Target, LYR motif containing domain-containing protein from Spermatophyta: MVKGLVWATAEDLARNRPAILSLYRQILRCLNSPKLPLTLAARLAKKGEARAIFLLASEERSLHNIADLMDAGEYTISLLQKGEVP

Starting nanobody, the first current lead, numbered sequentially along the chain: QVQLVESGGGLVQAGGSLKVSCAASGRTSSILRMAWFRQAPGKEREFVSGINWAGFIIYADSVKGRFTISRDNTKNTVSLQMDSLKPEDTAVYYCAAKDKANALKSGIEAFGYWGQGTQVTVSS

Modelled complex:
């Protein structure tokens, strides 16, 4: 579960929120790419999934969990840029 | 494949300073996060500090304010400046890396690459 006792301060959360938002906006833009083999329904489902992850990240207080979400976001963007859907 | 080599360990008196460095080589573009862990005799390996691909930094509470992690512009070398050292900081310090293959993993298990460790000894 929570790995350590390192808690994000309000300052840490405010600093990281723009970066997290930027990552998920980029993911949403990538999901609109015609290169992806997705129906409209599948695209909407993936967008909903991305928004749910963003909402979870916005409530996260563990610095380790925030970094994990950023790593997952970077990985997801790399896949989408290759035309792959996770 | 990533190789990690630590350097800079040694013996120092309490209140002193020491800098350890970790040089990464191989497929370094795959690295998402580099971190320092430490292990004292008879204790479990514990997280000290880490820095991710975006420059996001984490410190364990026990070292916050005393230790500073930094990374060079190539992102191949990560250093840990350790000030105001205490005998409790005595440990083998390990460099570890999380790569894209483990992007969705959490915790210490996500760090698939480890250096050999460098001894830091703080005498009272």
């Amino acid at each position: 579960m929570v790995k350590g006792l390192v808690w994000a301060t309000a300052e840490d959360l405010a600093r990281n929120r723009p970066a997290i938002l930027s990552l998920y906006r980029q993911i949403l833009r990538c999901l609109n790419s015609p290169k992806l083999p997705l129906t409209l329904a599948a695209r909407l489902a993936k967008k909903g999934e991305a928004r749910a992850i963003f909402l979870l990240a916005s409530e996260e207080r563990s610095l380790h969990n925030i970094a994990d979400l950023m790593d997952a976001g970077e990985y997801t963007i790399s896949l989408l840029q290759k035309g792959e859907v996770p | 494949q990533v190789q990690l080599v630590e350097s800079g360990g040694g013996l120092v008196q309490a209140g002193g300073s020491l800098k350890v460095s970790c040089a990464a080589s191989g497929r370094t573009s795959s690295i998402l996060r580099m971190a320092w862990f430490r292990q004292a005799p008879g204790k479990e390996r514990e997280f000290v500090s880490g820095i991710n691909w975006a420059g996001f930094i984490i410190y364990a509470d026990s070292v916050k304010g005393r230790f500073t992690i930094s990374r060079d512009n190539t992102k191949n070398t990560v250093s840990l400046q350790m000030d105001s050292l205490k005998p409790e900081d005595t440990a083998v310090y390990y460099c570890a890396a999380k790569d894209k293959a483990n992007a969705l993993k959490s915790g210490i298990e996500a760090f698939g690459y480890w250096g050999q460790g460098t001894q830091v000894t703080v005498s009272s």

Every structure and every outcome described here was computed, not measured at the bench.

## Variant 1: G107L

This substitution swaps glycine for leucine at position 107 of the binder's CDR3 loop, and the prediction shows no real change, so the starting design remains the current lead. G107 has no side chain to offer and only grazes the target's K3 and D68. L107 instead rests against the target's M1, a sensible pairing of two greasy side chains. Elsewhere, the binder's A54 now touches A19 of the target, and the binder's Y59 touches R15. None of this shifts the predicted binding, perhaps because a single contact with M1 adds little.

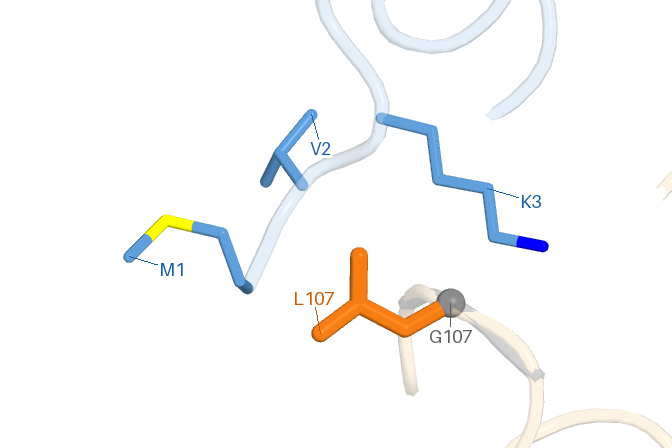
Close-up of G107L, with the old side chain in gray, the new one in orange and target residues M1, V2 and K3 in blue. In every panel, a dashed line is a polar contact in that particular model; a bond that most other predictions lack is treated as absent in the text.

## Variant 2: F111Q

Here phenylalanine becomes glutamine at position 111, also in CDR3. The variant scores level with the current lead, which is kept. Neither F111 nor Q111 makes a lasting contact with the target, so trading an aromatic ring for a polar amide changes nothing directly at the interface. Small shifts appear elsewhere: the binder's R33 packs against D71 of the target and its A54 against A19. A position that doesn't touch the target plausibly has little say in binding, though it could still matter for the nanobody's own fold.

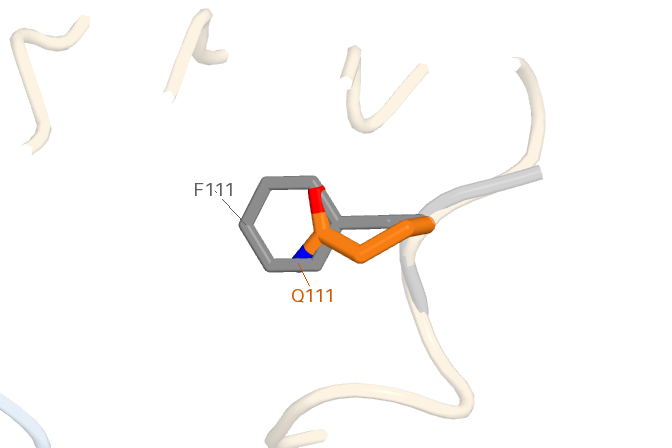
Close-up of F111Q, where no target residue is close enough to be drawn.

## Variant 3: S106A and G107D

Two neighboring CDR3 substitutions come together: serine to alanine at 106 and glycine to aspartate at 107. Predicted binding is essentially unchanged, and the current lead stays in place. S106 hydrogen-bonds to the target's D68, and A106, lacking a hydroxyl, can only brush against it. D107, meanwhile, gains a salt bridge with the target's K3, a natural match of negative with positive. One polar contact goes and a charged one arrives. The two may offset each other, or neither may count for much; the pair alone can't say which.

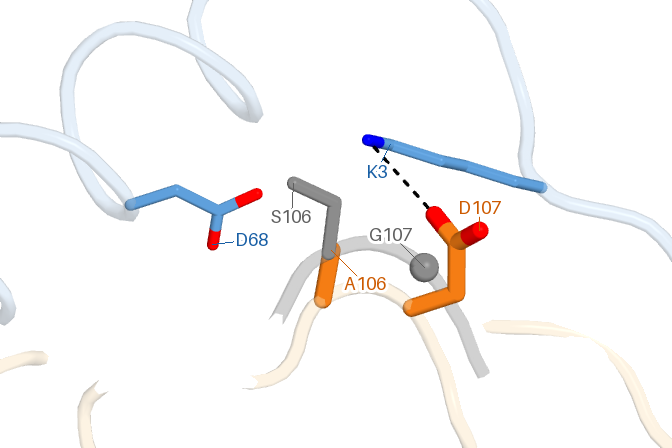
Close-up of G107D and S106A, with target residues K3 and D68.

## Variant 4: I58M

Isoleucine gives way to methionine at position 58 in CDR2, with an outcome about equal to the current lead's, so the lead is not replaced. I58 packs against L63 and H64 of the target. M58 keeps both and also reaches A67. Both side chains are hydrophobic and of similar bulk, which probably explains why the prediction hardly distinguishes them. The extra contact with a small alanine brings no visible benefit.

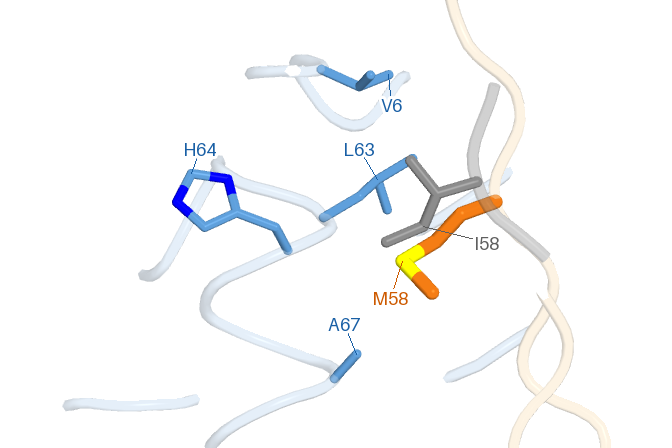
Close-up of I58M, with target residues V6, L63, H64 and A67.

## Variant 5: G107Y

At CDR3 position 107, glycine is replaced by tyrosine. The prediction puts this variant on a par with the current lead, which carries on unchanged. Y107 packs against the target's H64, a contact that G107 could not make. At the same time, the binder's S106 loses its hydrogen bond to D68. The new aromatic contact and the lost polar one may roughly cancel, but the contacts don't prove it.

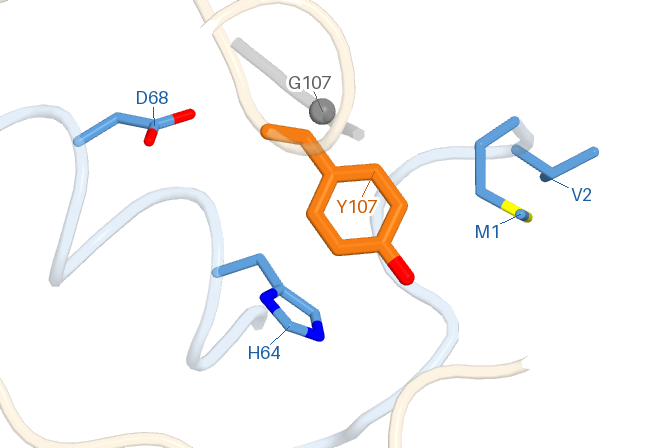
Close-up of G107Y, with target residues M1, V2, H64 and D68.

## Variant 6: R33P and G107F

This variant pairs arginine to proline at position 33, in CDR1, with glycine to phenylalanine at 107, in CDR3. It comes out behind in the prediction, and the current lead is retained. In the lead, R33 forms salt bridges with the target's D68 and D71, packs against A67 and hydrogen-bonds to that residue's backbone. Proline has no charge with which to answer two aspartates, which is a likely contributor to the loss. Still, the model doesn't place the variant reliably enough to read its new contacts, and the two substitutions can't be separated here.

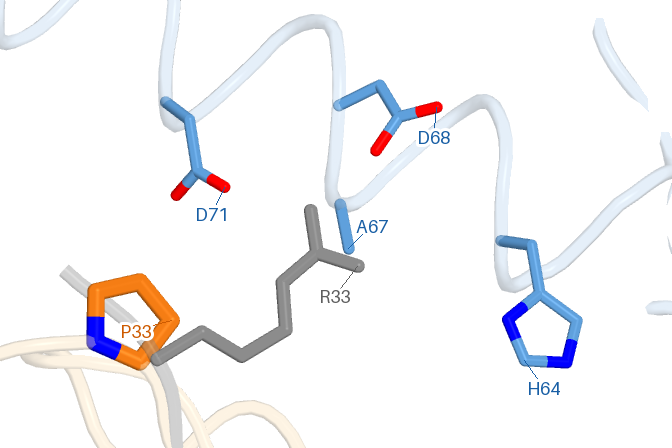
Close-up of R33P, with target residues H64, A67, D68 and D71.

## Variant 7: L32I

Leucine becomes isoleucine at position 32 in CDR1, and the variant scores above the current lead. It becomes the new lead, so I32 is carried forward. L32 packs against both D71 and E74 of the target, whereas I32 keeps only D71. The binder's A54 picks up a contact with A19. The direct contacts therefore don't account for the predicted gain: the edited residue touches less than before. The two side chains have the same size and polarity and differ only in shape, so any benefit may be subtle.

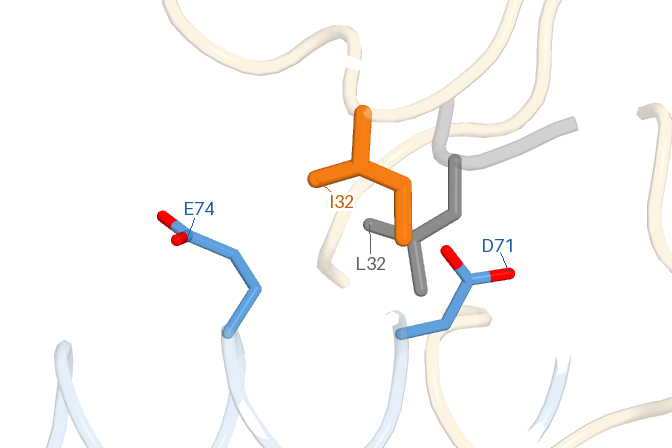
Close-up of L32I, with target residues D71 and E74.

## Variant 8: I57T and I58Y

Two adjacent CDR2 substitutions are made at once, isoleucine to threonine at 57 and isoleucine to tyrosine at 58. Together they are predicted to boost binding, and both enter the current lead. The backbone of residue 57 already hydrogen-bonds to the target's N16. With threonine there, the backbone also bonds to R15, and the new side chain adds its own hydrogen bond to R15. Y58 holds on to L63 and H64 and adds A67.

There are costs. R33 of the binder loses its hydrogen bond to the backbone of A67, and W53 of the binder lets go of L23 and E74. The binder's F47 gains V6. A polar side chain beside R15 and a larger aromatic one over L63, H64 and A67 both look favorable, but the pair shares the credit.

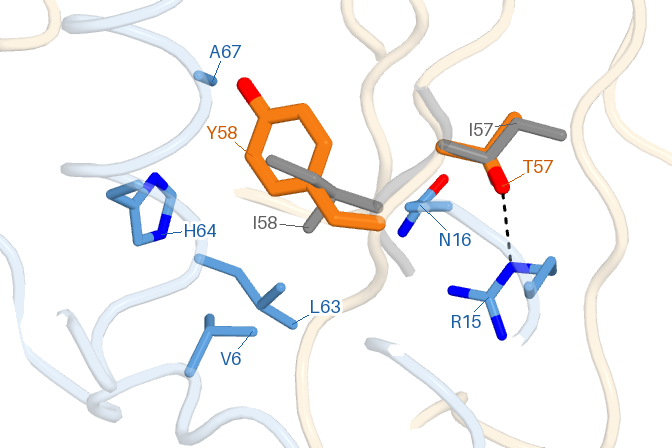
Close-up of I58Y and I57T, with target residues V6, R15, N16, L63, H64 and A67.

## Variant 9: A54Y

Alanine is exchanged for tyrosine at position 54 in CDR2. The result is a predicted gain, and Y54 joins the current lead. A54 is too small to do more than graze the target's A19, M70 and E74. Y54 packs against A19, S22, L23 and M70 and hydrogen-bonds to E74, while the binder's F47 loses its contact with V6. The likely reason is size: a large aromatic side chain covers a mostly hydrophobic patch that alanine leaves nearly bare.

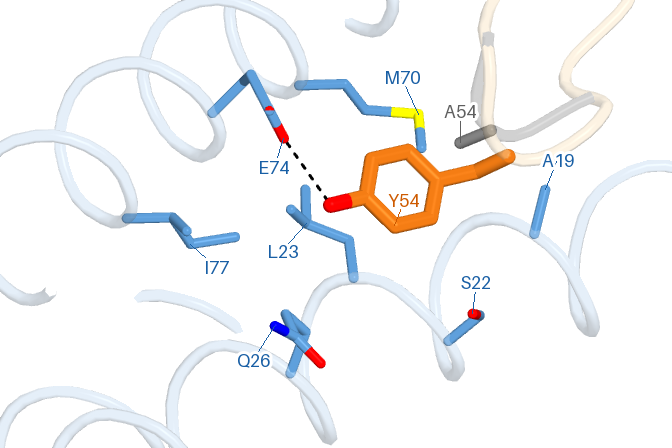
Close-up of A54Y, with target residues A19, S22, L23, Q26, M70, E74 and I77.

## Variant 10: Y54F

The same CDR2 position now goes from tyrosine to phenylalanine, which removes only the hydroxyl. Predicted binding holds steady, and the current lead keeps Y54. F54 retains the packing against A19, S22, L23 and M70 and adds Q26. Its hydrogen bond to E74 is gone, replaced by packing against that same residue, which the binder's I32 now touches as well. It seems that the aromatic ring matters more here than the hydroxyl.

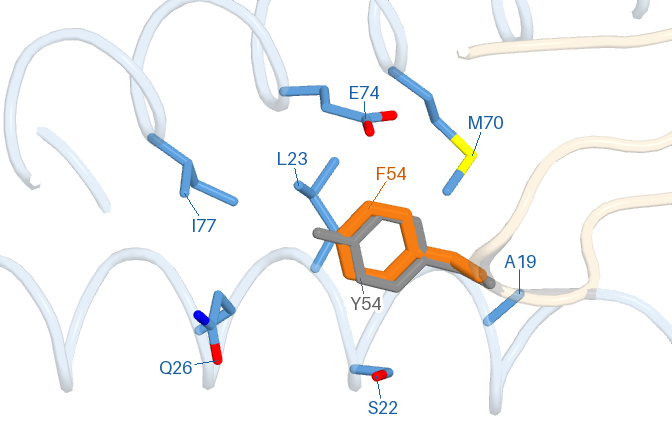
Close-up of Y54F, with target residues A19, S22, L23, Q26, M70, E74 and I77.

## Variant 11: N52Q and K98R

Asparagine to glutamine at position 52, in CDR2, is combined with lysine to arginine at position 98, in CDR3. The pair is predicted to diminish binding, so neither is adopted. R98 repeats what K98 does, with salt bridges to the target's D68 and D71 and packing against D71, as expected when one positive charge replaces another.

The longer Q52 gains a good deal: N52 merely grazes M70, but Q52 packs against it, hydrogen-bonds to its backbone and also bonds to D71 and E74. Y54 of the binder, however, loses A19, M70 and its hydrogen bond to E74, gaining only Q26. That disturbance may outweigh the new polar contacts, though the pairing leaves the cause open.

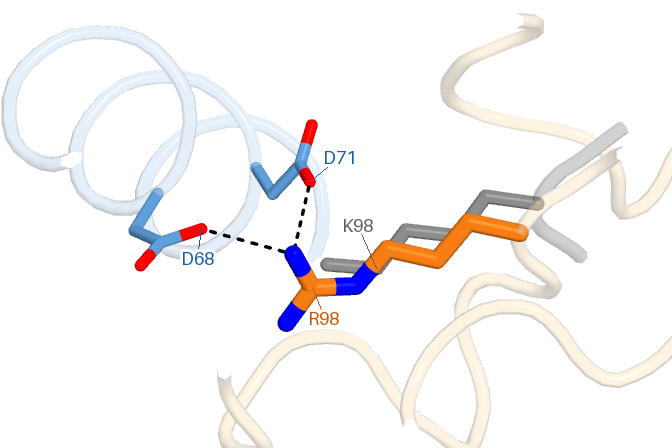
Close-up of K98R, with target residues D68 and D71.

## Variant 12: G55S

Glycine is changed to serine at position 55, in CDR2. The variant is predicted to bind about as well as the current lead, which stands. Both G55 and S55 only skim N16 and A19 of the target. Serine adds a small polar group that finds no firm partner, which fits the flat result.

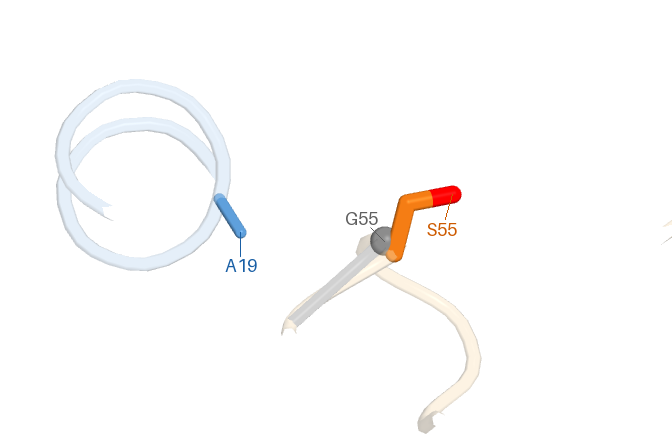
Close-up of G55S, with target residue A19.

## Variant 13: R33N

Arginine is replaced by asparagine at CDR1 position 33, and nothing else changes in the sequence. The variant scores below the current lead, so R33 stays. R33 packs against the target's A67 and forms salt bridges with D68 and D71. N33 is shorter and uncharged, and it manages only a hydrogen bond to D71. Losing a positive charge that faces two acidic residues is the probable reason for the predicted loss.

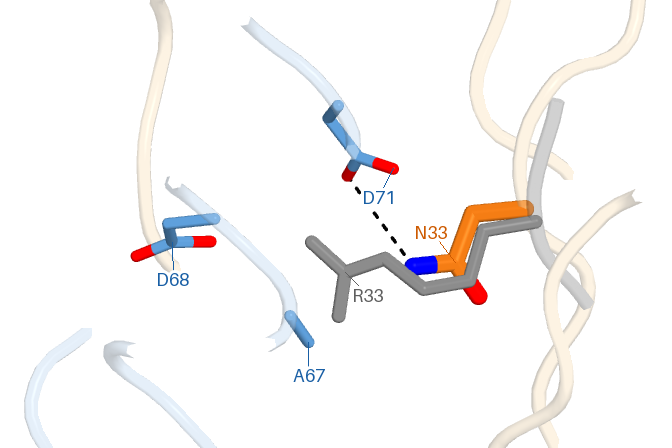
Close-up of R33N, with target residues A67, D68 and D71.

## Variant 14: S106A

Serine to alanine at CDR3 position 106 now appears by itself. It neither helps nor hurts in the prediction, and the current lead is unaltered. The hydrogen bond from S106 to the target's D68 disappears, leaving A106 with a glancing contact. That bond appears dispensable, possibly because R33 and K98 of the binder already engage D68 through charge.

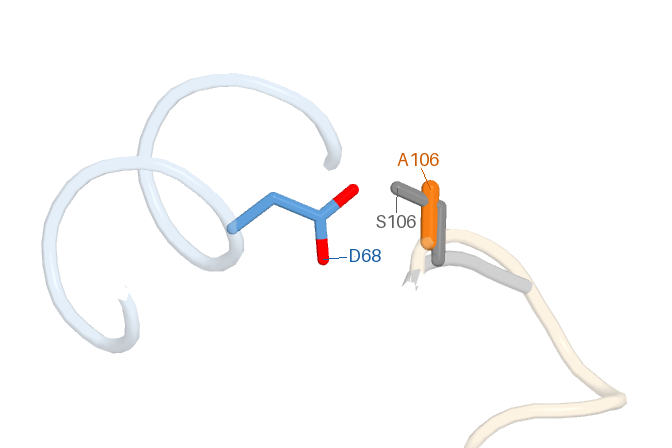
Close-up of S106A, with target residue D68.

## Variant 15: Y59F

Tyrosine loses its hydroxyl to become phenylalanine at position 59, in CDR2. The computed outcome is a match for the current lead, and Y59 is kept. Either side chain just skirts the target's V6 and R15. With no firm contact in either version, the hydroxyl has little apparent role at the interface.

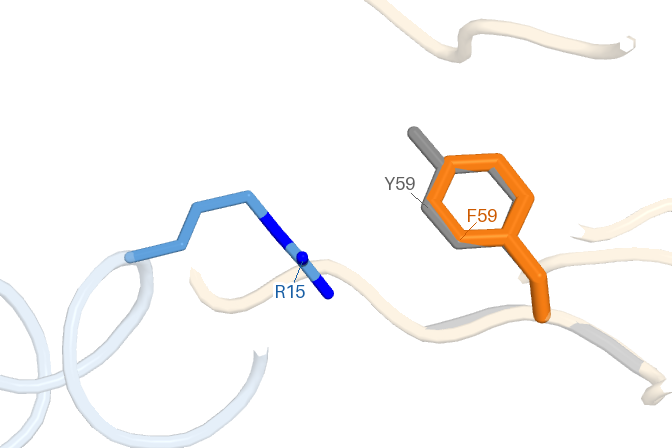
Close-up of Y59F, with target residue R15.

## Variant 16: Y54A and L104R

Tyrosine to alanine at position 54, in CDR2, is joined by leucine to arginine at 104, in CDR3. The double variant comes out behind in the prediction and is set aside. A54 retains only A19 from the broad contact that Y54 makes with A19, S22, L23, M70 and E74. R104 keeps packing against Y75 but gives up A72. The shrinkage at 54 probably contributes, since A54Y on its own was a predicted gain. How much L104R adds is unknown.

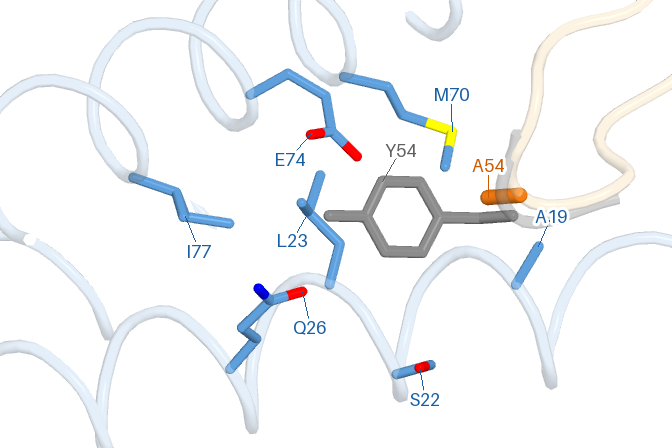
Close-up of Y54A, with target residues A19, S22, L23, Q26, M70, E74 and I77.

## Variant 17: Y54N and T57Y

Two CDR2 substitutions are tested together: tyrosine to asparagine at 54 and threonine to tyrosine at 57. The outcome is a predicted loss, and the current lead remains. N54 hydrogen-bonds to the backbone of the target's A19 and packs against M70, but S22, L23 and E74 are no longer touched. Y57 keeps the backbone hydrogen bonds to R15 and N16, while its side chain packs against R15 instead of bonding to it. A small polar residue seems a poor substitute for an aromatic one at 54, yet the change at 57 may share the blame.

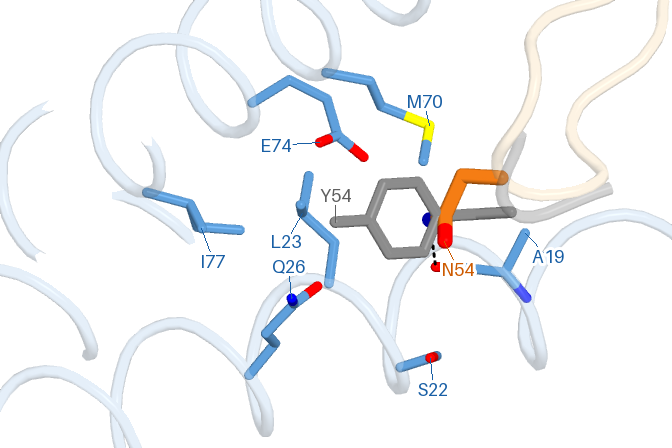
Close-up of Y54N, with target residues A19, S22, L23, Q26, M70, E74 and I77.

## Variant 18: W53S and F56W

Tryptophan to serine at 53 and phenylalanine to tryptophan at 56 are introduced together in CDR2. This pair scores above the current lead in the prediction, and both substitutions are carried forward. By this stage W53 has no lasting contact with the target, and S53 supplies a hydrogen bond to E74. F56 already packs against N16, L63, I66, A67 and M70; W56 keeps them all and adds A19 and I20.

Y54 of the binder trades its M70 contact and its hydrogen bond to E74 for packing against E74, which I32 also touches. The larger aromatic surface at 56 is a plausible source of the gain, but S53 can't be ruled out.

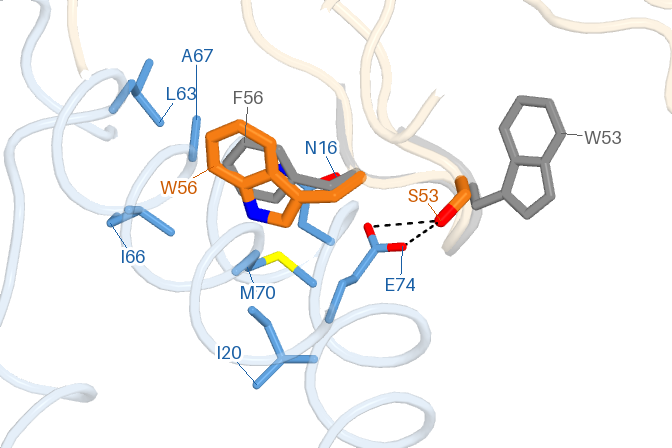
Close-up of F56W and W53S, with target residues N16, I20, L63, I66, A67, M70 and E74.

## Variant 19: R33F and W56Y

Arginine to phenylalanine at 33, in CDR1, is paired with tryptophan to tyrosine at 56, in CDR2. The result is a large predicted loss, and the current lead is kept. R33 brings the salt bridges to the target's D68 and D71, and W56 spans N16, A19, I20, L63, I66, A67 and M70. Phenylalanine removes the positive charge, and tyrosine offers a smaller aromatic surface. Either could hurt, but the variant's pose is too uncertain to show what replaces those contacts, or to divide the loss between the two.

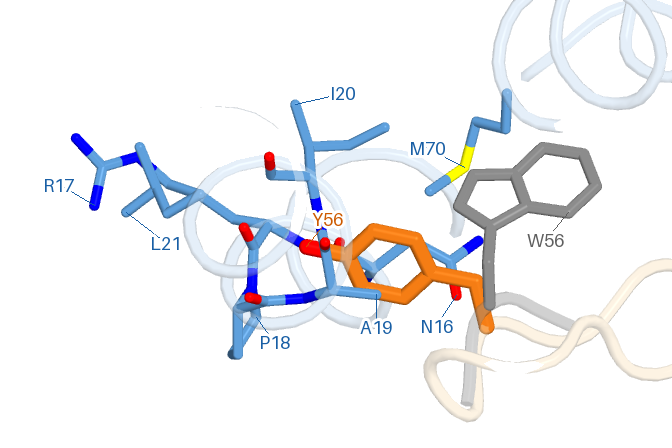
Close-up of W56Y, with target residues N16, R17, P18, A19, I20, L21 and M70.

## The final design

The best design is the lead set by variant 18, which carries L32I, W53S, A54Y, F56W, I57T and I58Y. It shows a large predicted gain over the starting nanobody.

Final nanobody: QVQLVESGGGLVQAGGSLKVSCAASGRTSSIIRMAWFRQAPGKEREFVSGINSYGWTYYADSVKGRFTISRDNTKNTVSLQMDSLKPEDTAVYYCAAKDKANALKSGIEAFGYWGQGTQVTVSS

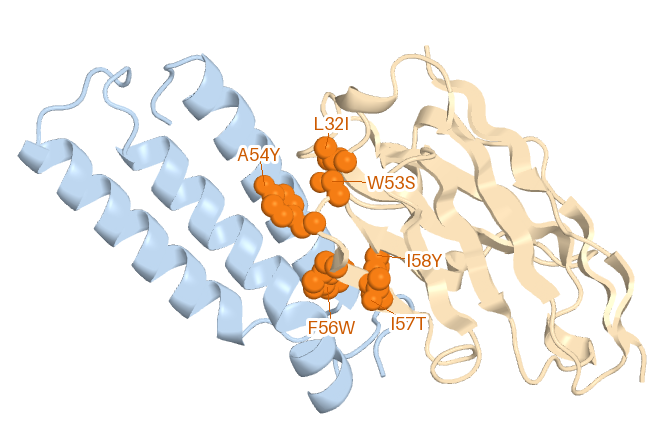
The whole final complex, with the target in pale blue, the binder in pale orange and the side chains that differ from the start as orange spheres.

## What this target wants from a binder

The predictions favor a binder that meets two kinds of surface on this target: a hydrophobic patch and an acidic one.

CDR2 covers the first. Position 54 favors a large aromatic side chain against A19, S22 and L23; tyrosine and phenylalanine score alike, and alanine scores lower. Position 56 probably also wants a broad aromatic residue, with tryptophan in the best design, though it was never tested alone. Tyrosine at 58 and threonine at 57 do well as a pair, serving L63, H64 and A67 on one side and R15 and N16 on the other. Methionine at 58 brought no gain by itself.

The acidic surface, D68 and D71, calls for positive charge. Arginine at 33 is the clearest case, since asparagine alone is predicted to weaken binding, and the pairs that put proline or phenylalanine there also lose. Lysine at 98 makes similar salt bridges, but its importance was not isolated. Isoleucine is favored over leucine at 32, for reasons the contacts don't reveal.

The predictions advise against removing the charge at 33 or shrinking the side chain at 54. They also give reason for caution about swapping N52 for a longer residue or placing a charge at 104, although both were seen only in pairs. Positions 55, 59, 106, 107 and 111 tolerated the single substitutions tried there, so they appear to offer little leverage on binding.